The surface this binder covered, on a DUF2846 domain-containing protein from Alphaproteobacteria, was a patch of strands and neighbouring loops, with hydrophobic side chains lying beside charged ones. The binder, an 84-residue minibinder, laid its first two helices across it. Every structure and binding outcome here came from computation, and nothing was measured.

Target sequence: MRKLLVAVALLMLAGCSENSVWWKANNAWGTGTFPVSNPGQAALYIVREPAQPDAPPINITMGRQPVGSIVSPNYMRLDLAPKLYDLRAYGPQSNSELIITVAPGQTRFFLAQLTPNGGAELLELSQEQGRKLARKGERLYTPEIDASTDGS

Starting binder: HLSPEERLEILREAVLAGIATVFEEKGVKQESAREVLDLIDDGKLDKKALEDINAILSEPDSEKRAERLFDYFEENFGIKVETN

Backbone model:
């Protein structure tokens, strides 16, 4: 009975291993390179500083659109049409909002960190500091951010 | 050949980008930026407002451009745009 459970777990790990190779190749493609914005767009990096091994994830939304979860010490890159955005970071108990303005050709780095009261906050970093922290982790997959305006 | 809807969307995209550029250049305060974002998300920038702001954004002097843009938000929407 215990040998059967171990064999099932190994088979699941083997299956995940094959899909993991594909996932890691895609993820590693962008990790640690920090390209500038695409022409006519802005680039936004959201970085999670190295933290305690069991620190909870920080969930990110852009307006009403979910972006993903950042586990320390990983980061995200968002390609954005230039406009105002409502960027939110969620901790286990609360969230914070930051209205960001992004201009064409801009690249900006933000630190996402947990607050002592179970929230999360976003703090802008210099590009040098943002890249330094982001190199400590991997680039996470993010969806394309909807640039359409109200009702479109 | 662009449809009227496509021309309006191009105008809207240009205007929203221009607003963001001015707000970044001048360091607009979070509360003011929130009010303007709410205005935009509520669909309050109609075609006339987009055309008016686009004309303001064509002002070559960056200080005059910002002053006229902030005045426009205050005069037409009651939003006093403040900077840090």
């Amino acid at each position: 009975m215990r040998k059967l459970l171990v064999a099932v777990a190994l088979l699941m790990l083997a299956g995940c291993s094959e899909n993991s190779v594909w996932w890691k190749a895609n993820n590693a493609w962008g990790t640690g390179t920090f390209p500038v914005s695409n022409p006519g767009q802005a680039a936004l990096y959201i970085v999670r500083e190295p933290a305690q091994p069991d620190a909870p994830p920080i969930n990110i939304t852009m307006g009403r659109q979910p972006v993903g979860s950042i586990v320390s010490p990983n980061y995200m890159r968002l390609d954005l049409a230039p406009k105002l955005y409502d960027l939110r970071a969620y901790g286990p108990q609360s969230n914070s909002e930051l209205i960001i303005t992004v201009a064409p050709g801009q690249t900006r780095f933000f630190l996402a960190q947990l607050t002592p009261n179970g929230g999360a906050e976003l703090l802008e970093l210099s590009q040098e500091q943002g890249r330094k922290l982001a190199r400590k982790g991997e680039r996470l997959y993010t969806p394309e951010i909807d640039a359409s305006t109200d009702g479109s | 050949h662009l449809s009227p809807e496509e021309r309006l969307e191009i105008l809207r995209e240009a205007v929203l980008a221009g607003i963001a550029t001015v707000f970044e250049e001048k360091g607009v305060k979070q509360e003011s930026a929130r009010e303007v974002l709410d205005l935009i998300d509520d669909g309050k920038l109609d075609k006339k407002a987009l055309e008016d702001i686009n004309a303001i954004l064509s002002e070559p002097d960056s200080e005059k451009r910002a002053e006229r843009l902030f005045d426009y938000f205050e005069e037409n929407f009651g939003i006093k745009v403040e900077t840090n």

On binder helix 1, Leu16 and Ala20 rested against target Lys83, Ala17 against target Pro82, and Phe23 against target Leu84, while Glu24 made polar contacts. On helix 2, Gln30, Ala33, Arg34 and Leu37 gathered around target Ile99. Each candidate was built from the best design so far and compared with it.

The first candidate, A17T, was predicted to destabilize the complex severely. Binder Ala17 had sat against target Pro82, and with threonine there the binder had no reliable placement. Threonine branches right next to the backbone and brings a hydroxyl, so it probably fitted poorly in a close, nonpolar contact.

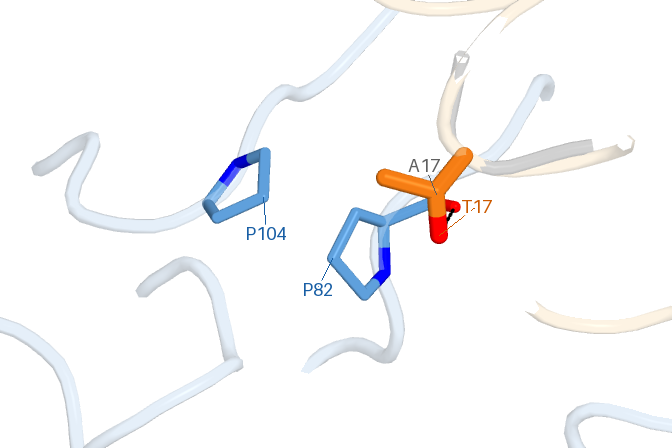
A17T near target Pro82 and Pro104, with the old side chain in gray, the new one in orange and target residues in blue. In every panel, a dashed line is a polar contact in that particular model; a bond that most other predictions lack is treated as absent in the text.

Combining A17V, A33Q and V36L also came out far behind in the prediction. The original residues had met target Pro82, Ile99 and, marginally, Leu84, respectively, and no dependable complex remained. Valine is branched like threonine, which fits crowding at position 17, though the helix 2 substitutions could have contributed.

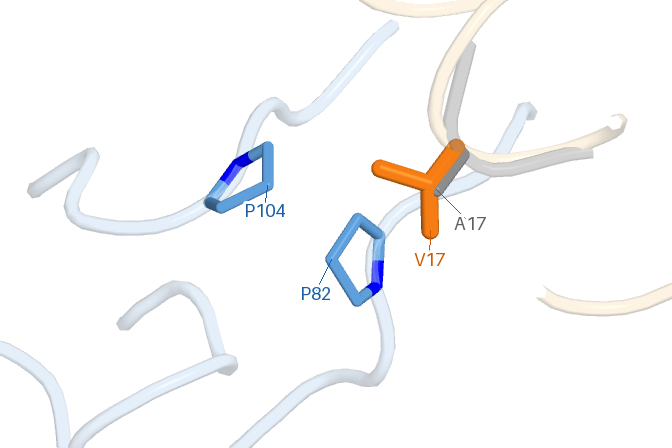
A17V overlaid on the earlier pose, beside target Pro82 and Pro104.

With R12L and A20W, the binder was predicted to bind far more weakly. Binder Arg12 had only grazed target Asp150, whereas Ala20 had lain against target Lys83. The new pose was uncertain. An indole replacing a methyl group inside the interface is the likelier problem, but it was not tested separately.

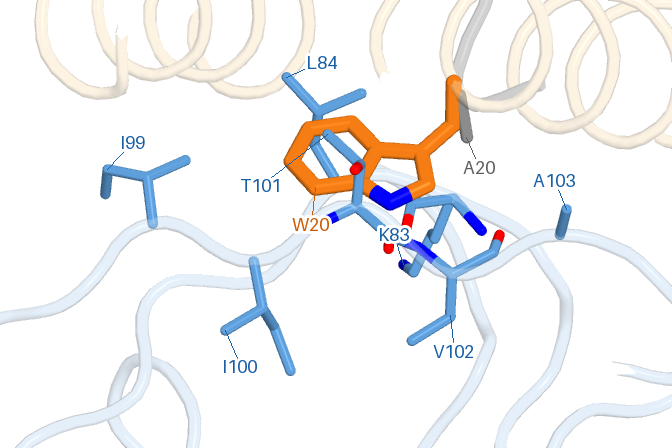
A20W on the earlier pose, with target Lys83, Leu84 and Ile99 through Ala103.

A20I with A33L was predicted to be highly damaging. Both substitutions enlarged binder alanines that faced the target, at Lys83 and Ile99 respectively, and the binder no longer docked convincingly. Extra hydrophobic bulk helps only where there is room for it, and at least one site may have lacked that room.

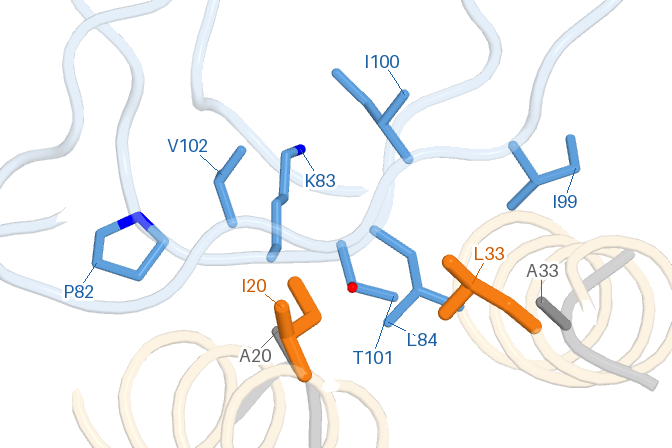
A20I and A33L on the earlier pose, with target residues including Lys83, Leu84 and Ile99.

The pair H1S and E24S came out ahead in the prediction, and both were carried forward. Binder position 1 had no lasting target contact either way. Binder Glu24 had hydrogen-bonded to target Thr101 and Gln106 and formed a salt bridge with Arg108, while serine merely brushed Thr101 and Gln106. Losing those bonds does not explain a gain, though a short side chain might have let helix 1 settle more comfortably.

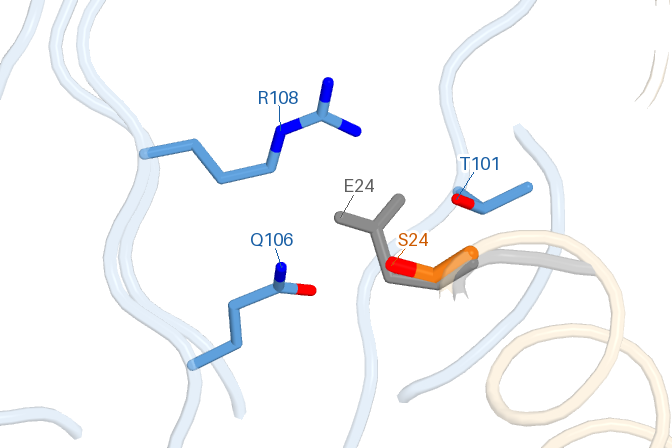
E24S with target Thr101, Gln106 and Arg108.

Adding R12S and A17F was predicted to weaken binding greatly. In the best design so far, binder Arg12 hydrogen-bonded to target Thr149 and paired with Asp150, a salt bridge serine cannot make. Phenylalanine meanwhile put a ring where Ala17 had met target Pro82. Either could explain why no trustworthy pose emerged.

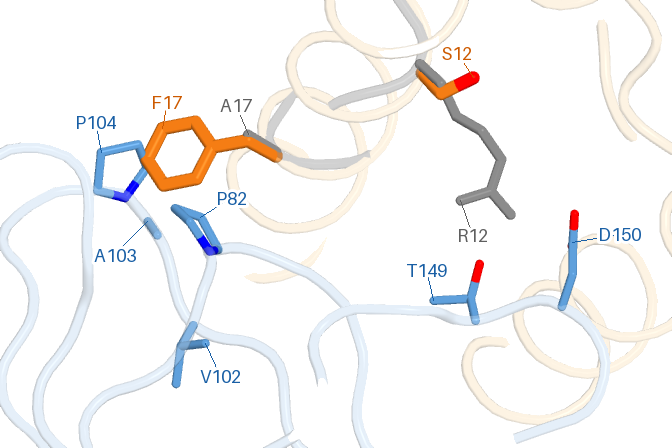
A17F and R12S on the earlier pose, with target residues including Pro82, Thr149 and Asp150.

A candidate carrying A33G and D41E fell far behind in the prediction, without a well-defined complex. Glycine removed the binder methyl group that had touched target Ile99, and it also tends to loosen helices. Binder Asp41 had only skimmed the target loop from Thr149 to Gly151, so glycine seems the stronger suspect.

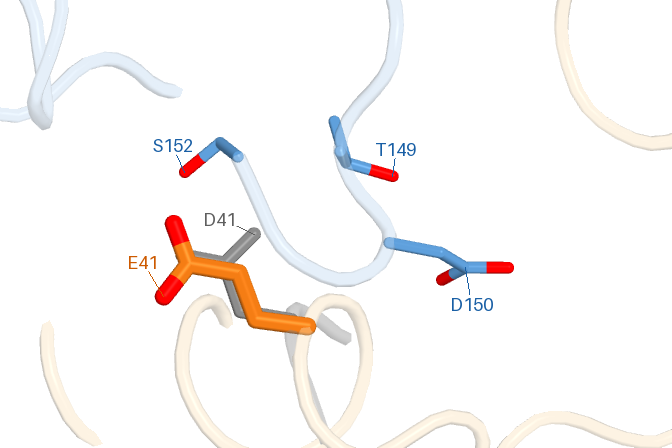
D41E on the earlier pose, near target Thr149, Asp150 and Ser152.

A33K on its own was predicted to stabilize the complex, and it was kept. Where alanine had touched only target Ile99, binder Lys33 lay against both Leu84 and Ile99 and hydrogen-bonded to the Ile99 backbone. Lysine seems to have suited the strands because its flexible hydrocarbon stem can cover nonpolar side chains while its amine reaches a backbone carbonyl. Size alone was evidently no obstacle here.

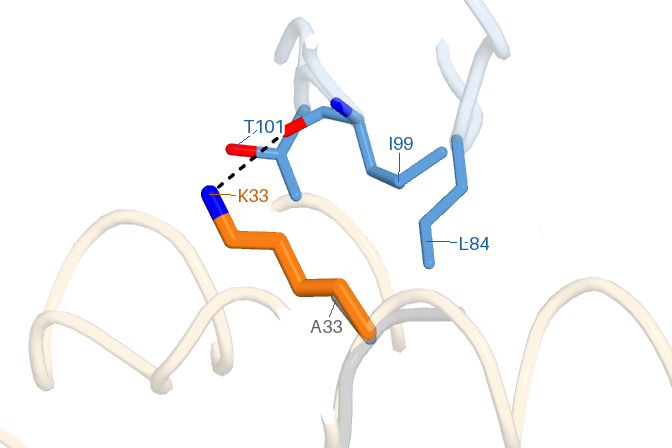
A33K with target Leu84, Ile99 and Thr101.

Next came E9K with I40H, predicted to be very damaging. Binder Glu9 had made no persistent target contact, and Ile40 had only just reached target Asp150. Such sparse contacts do not explain why the pose became unreliable. The charge reversal or a disturbance of the binder's own packing might have been responsible.

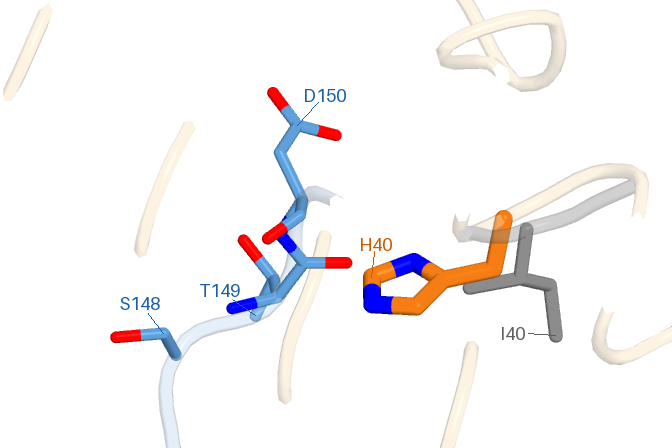
I40H on the earlier pose, beside target Ser148, Thr149 and Asp150.

Together, I10A, E35K and E63K were predicted to be tolerated, with essentially no change. None of these binder positions engaged the target steadily before or after, which fits the neutral result despite two charge reversals. They were not carried forward.

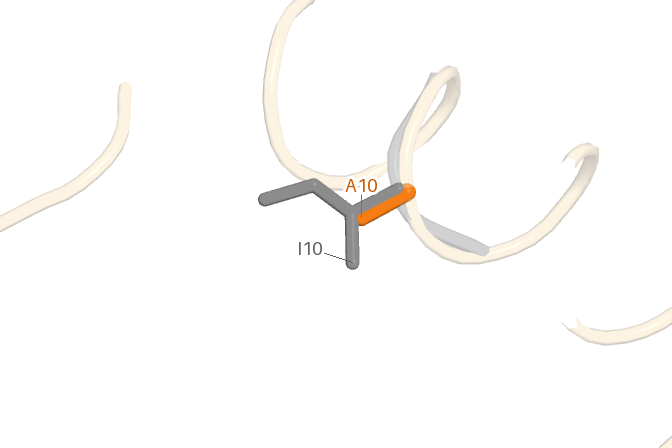
I10A, with no target residue near enough to be drawn.

The combination of I19R, A20L and Q30I was predicted to destabilize the complex greatly, and it left no credible pose. Binder Ile19, at the fringe of target Leu84, became charged, and Ala20, against target Lys83, became bulky. Binder Gln30 had lain on target Ile99 and hydrogen-bonded to its backbone, which an isoleucine side chain cannot do. Each was a plausible cause.

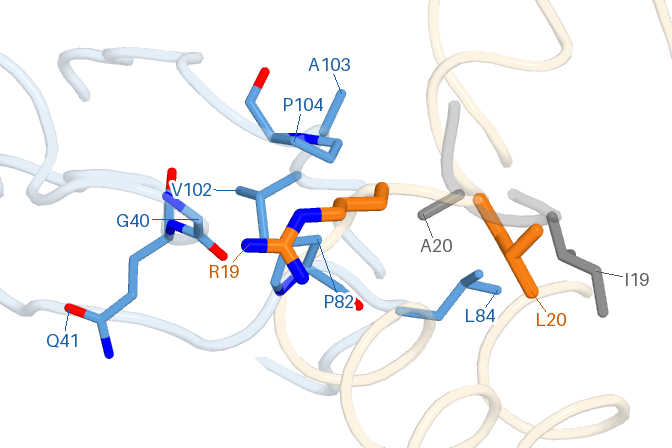
A20L and I19R on the earlier pose, with target residues including Pro82, Leu84 and Val102.

A binder with L16I, F23L and R34K was predicted to bind more weakly. Its Ile16 still met target Lys83, and its Leu23 kept target Leu84 and added Thr101. Binder Arg34 had formed salt bridges with target Asp86 and Glu97, of which lysine kept only the latter. Binder Val36 gained contact with target Leu84, but Lys33 lost both that residue and its bond to the Ile99 backbone. Conservative substitutions, taken together, had apparently unsettled a neighbour.

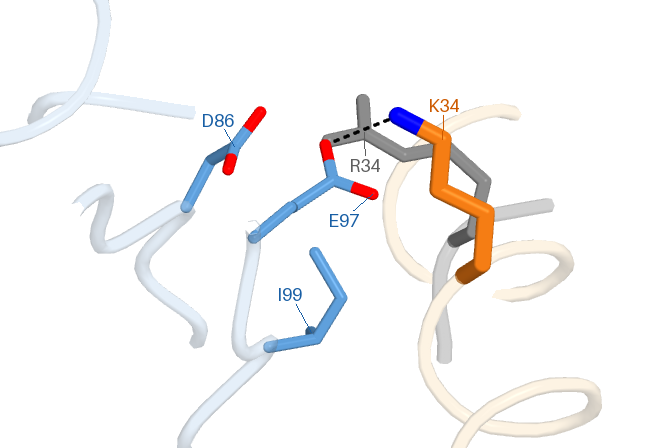
R34K with target Asp86, Glu97 and Ile99.

The set A14K, F70A and T83V was predicted to be advantageous and became part of the best design so far. These binder positions, in helix 1, helix 4 and a loop, had no steady contact with the target before or after. However, binder Ala17 gained a hydrogen bond between its backbone and that of target Pro82. That suggests an indirect adjustment in how helix 1 sat, which cannot be assigned to any single substitution.

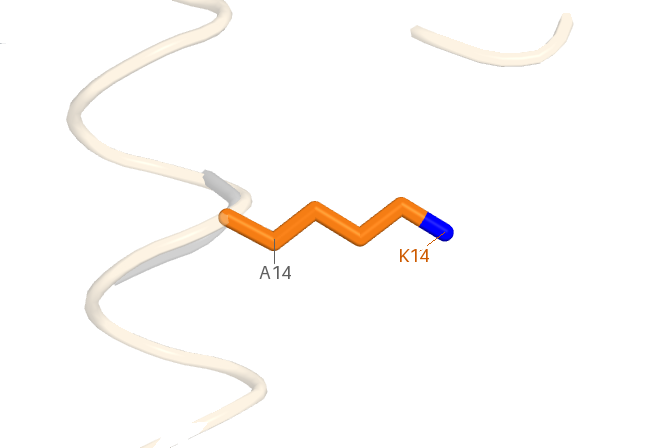
A14K, with no target residue within drawing distance.

Pairing L8S with R34K came out about level in the prediction, and neither was kept. Binder position 8 stayed off the interface. Lys34 held on to target Glu97 and Ile99 and remained near the like-charged Arg88, but lost arginine's salt bridge to Asp86. That bridge therefore looked dispensable in this setting.

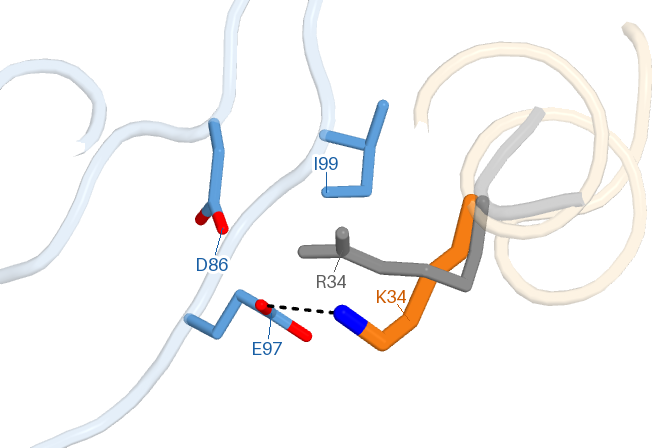
R34K beside target Asp86, Glu97 and Ile99.

For L16Q, A17L and R34H, the prediction was much weaker binding, with no settled pose. Binder Leu16 had rested on target Lys83, and Ala17 had been close enough to target Pro82 for their backbones to bond, so leucine may have crowded that spot. Histidine, shorter and mostly neutral, would also be a poor replacement for arginine opposite target Asp86 and Glu97.

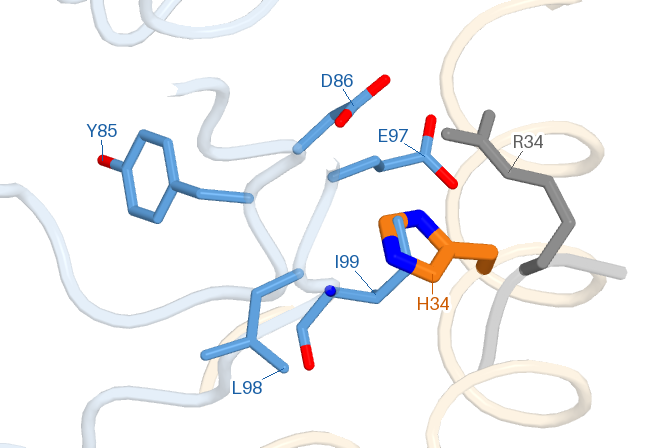
R34H on the earlier pose, with target Tyr85, Asp86 and Glu97 through Ile99.

S24Q plus R34N landed far behind in the prediction. The binder shifted to a different pose, with its Gln24 on target Ala28 and its Asn34 on target Arg135. Previously, Ser24 had lightly touched target Thr101 and Gln106, and Arg34 had bridged Asp86 and Glu97. Losing that positive charge may have released helix 2, although the longer residue at 24 could also have mattered.

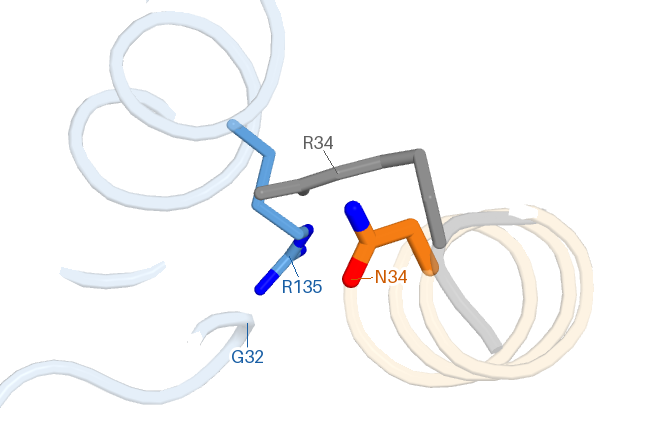
R34N with the old binder overlaid on the new pose, near target Gly32 and Arg135.

Introducing Q30T, R34K and D41N was predicted to be severely damaging, and the binder's placement became uncertain. Lysine at 34 had been tolerated alongside L8S, and binder Asp41 had only brushed the target's terminal loop. Suspicion thus falls on Thr30, probably too short to reproduce glutamine's bond to the target Ile99 backbone, though it was not isolated.

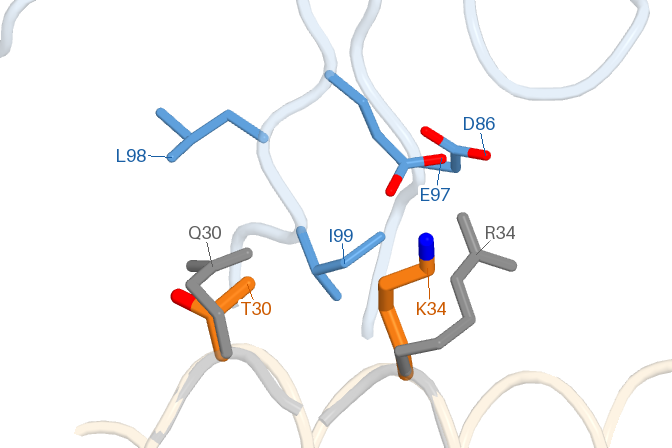
R34K and Q30T on the earlier pose, with target Asp86 and Glu97 through Ile99.

The single substitution D41Q was predicted to leave binding about unchanged. Unlike the aspartate, binder Gln41 lay firmly against target Asp150 and Gly151 and hydrogen-bonded to Asp150, while binder Ser24 gained a bond to target Gln106. Exposed polar bonds compete with water, which may be why these brought no net benefit. The substitution was not retained.

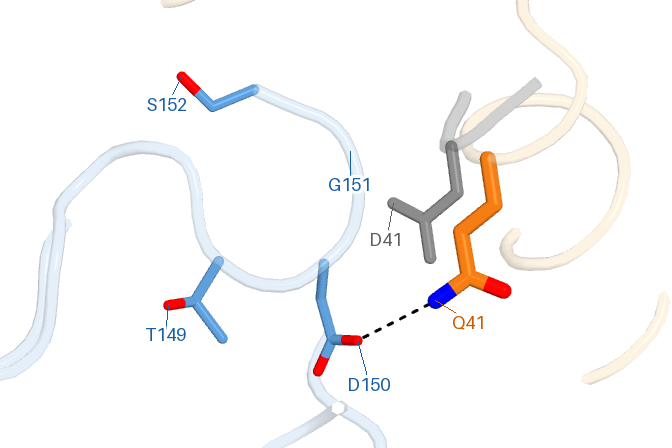
D41Q beside target Thr149 through Ser152.

I19Y, also made alone, was predicted to destabilize the complex sharply. Tyrosine pressed against target Leu84, which isoleucine had hardly reached. Binder Val36 also gained contact with Leu84 and Ser24 bonded to target Gln106, but binder Leu37 lost target Tyr85. These changes do not readily explain so large a drop; perhaps the ring disturbed how the two helices sat together.

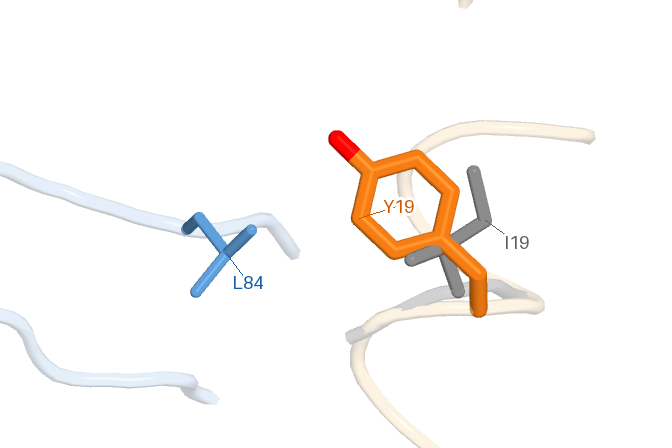
I19Y near target Leu84, with the old binder overlaid on the new pose.

The best design overall carried H1S, A14K, E24S, A33K, F70A and T83V. It came out far ahead of the starting binder in the prediction, with a confidently modelled interface.

Final binder: SLSPEERLEILREKVLAGIATVFSEKGVKQESKREVLDLIDDGKLDKKALEDINAILSEPDSEKRAERLADYFEENFGIKVEVN

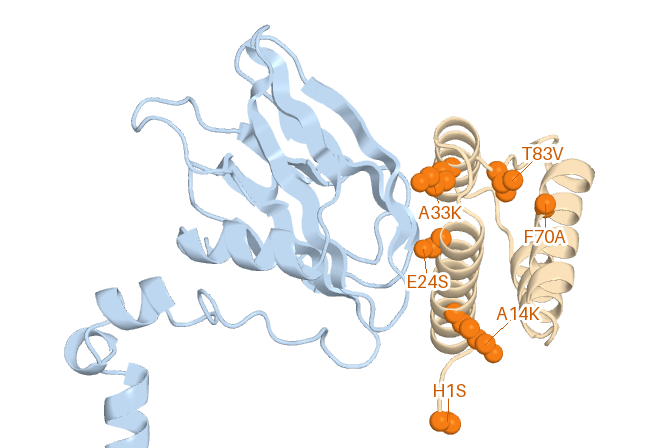
The whole final complex, with the target in pale blue, the binder in pale orange and side chains that differ from the start as orange spheres.

For this target, the predictions favored a close fit of binder helix 1 against target Pro82, Lys83 and Leu84, with alanines at 17 and 20 flanked by hydrophobic Leu16 and Phe23. Every candidate that enlarged either alanine fared much worse, although only A17T showed this in isolation. They also favored keeping isoleucine at binder position 19, and a small serine at 24 was part of an improvement.

On helix 2, the predictions favored side chains that cover target Ile99 and bond to its backbone, as binder Gln30 and Lys33 did, with Lys33 the only gain traced to a single substitution. Beside them belonged a long, positive residue at 34 facing target Glu97, and hydrophobic Leu37 spanning target Leu84 to Asp86 and Ile99. The things to avoid, on this computed evidence, were bulk at binder positions 17 and 20, tyrosine at 19 and, less certainly, losing the glutamine at 30 or the charge at 34. Added contacts with the target's terminal loop brought no predicted advantage.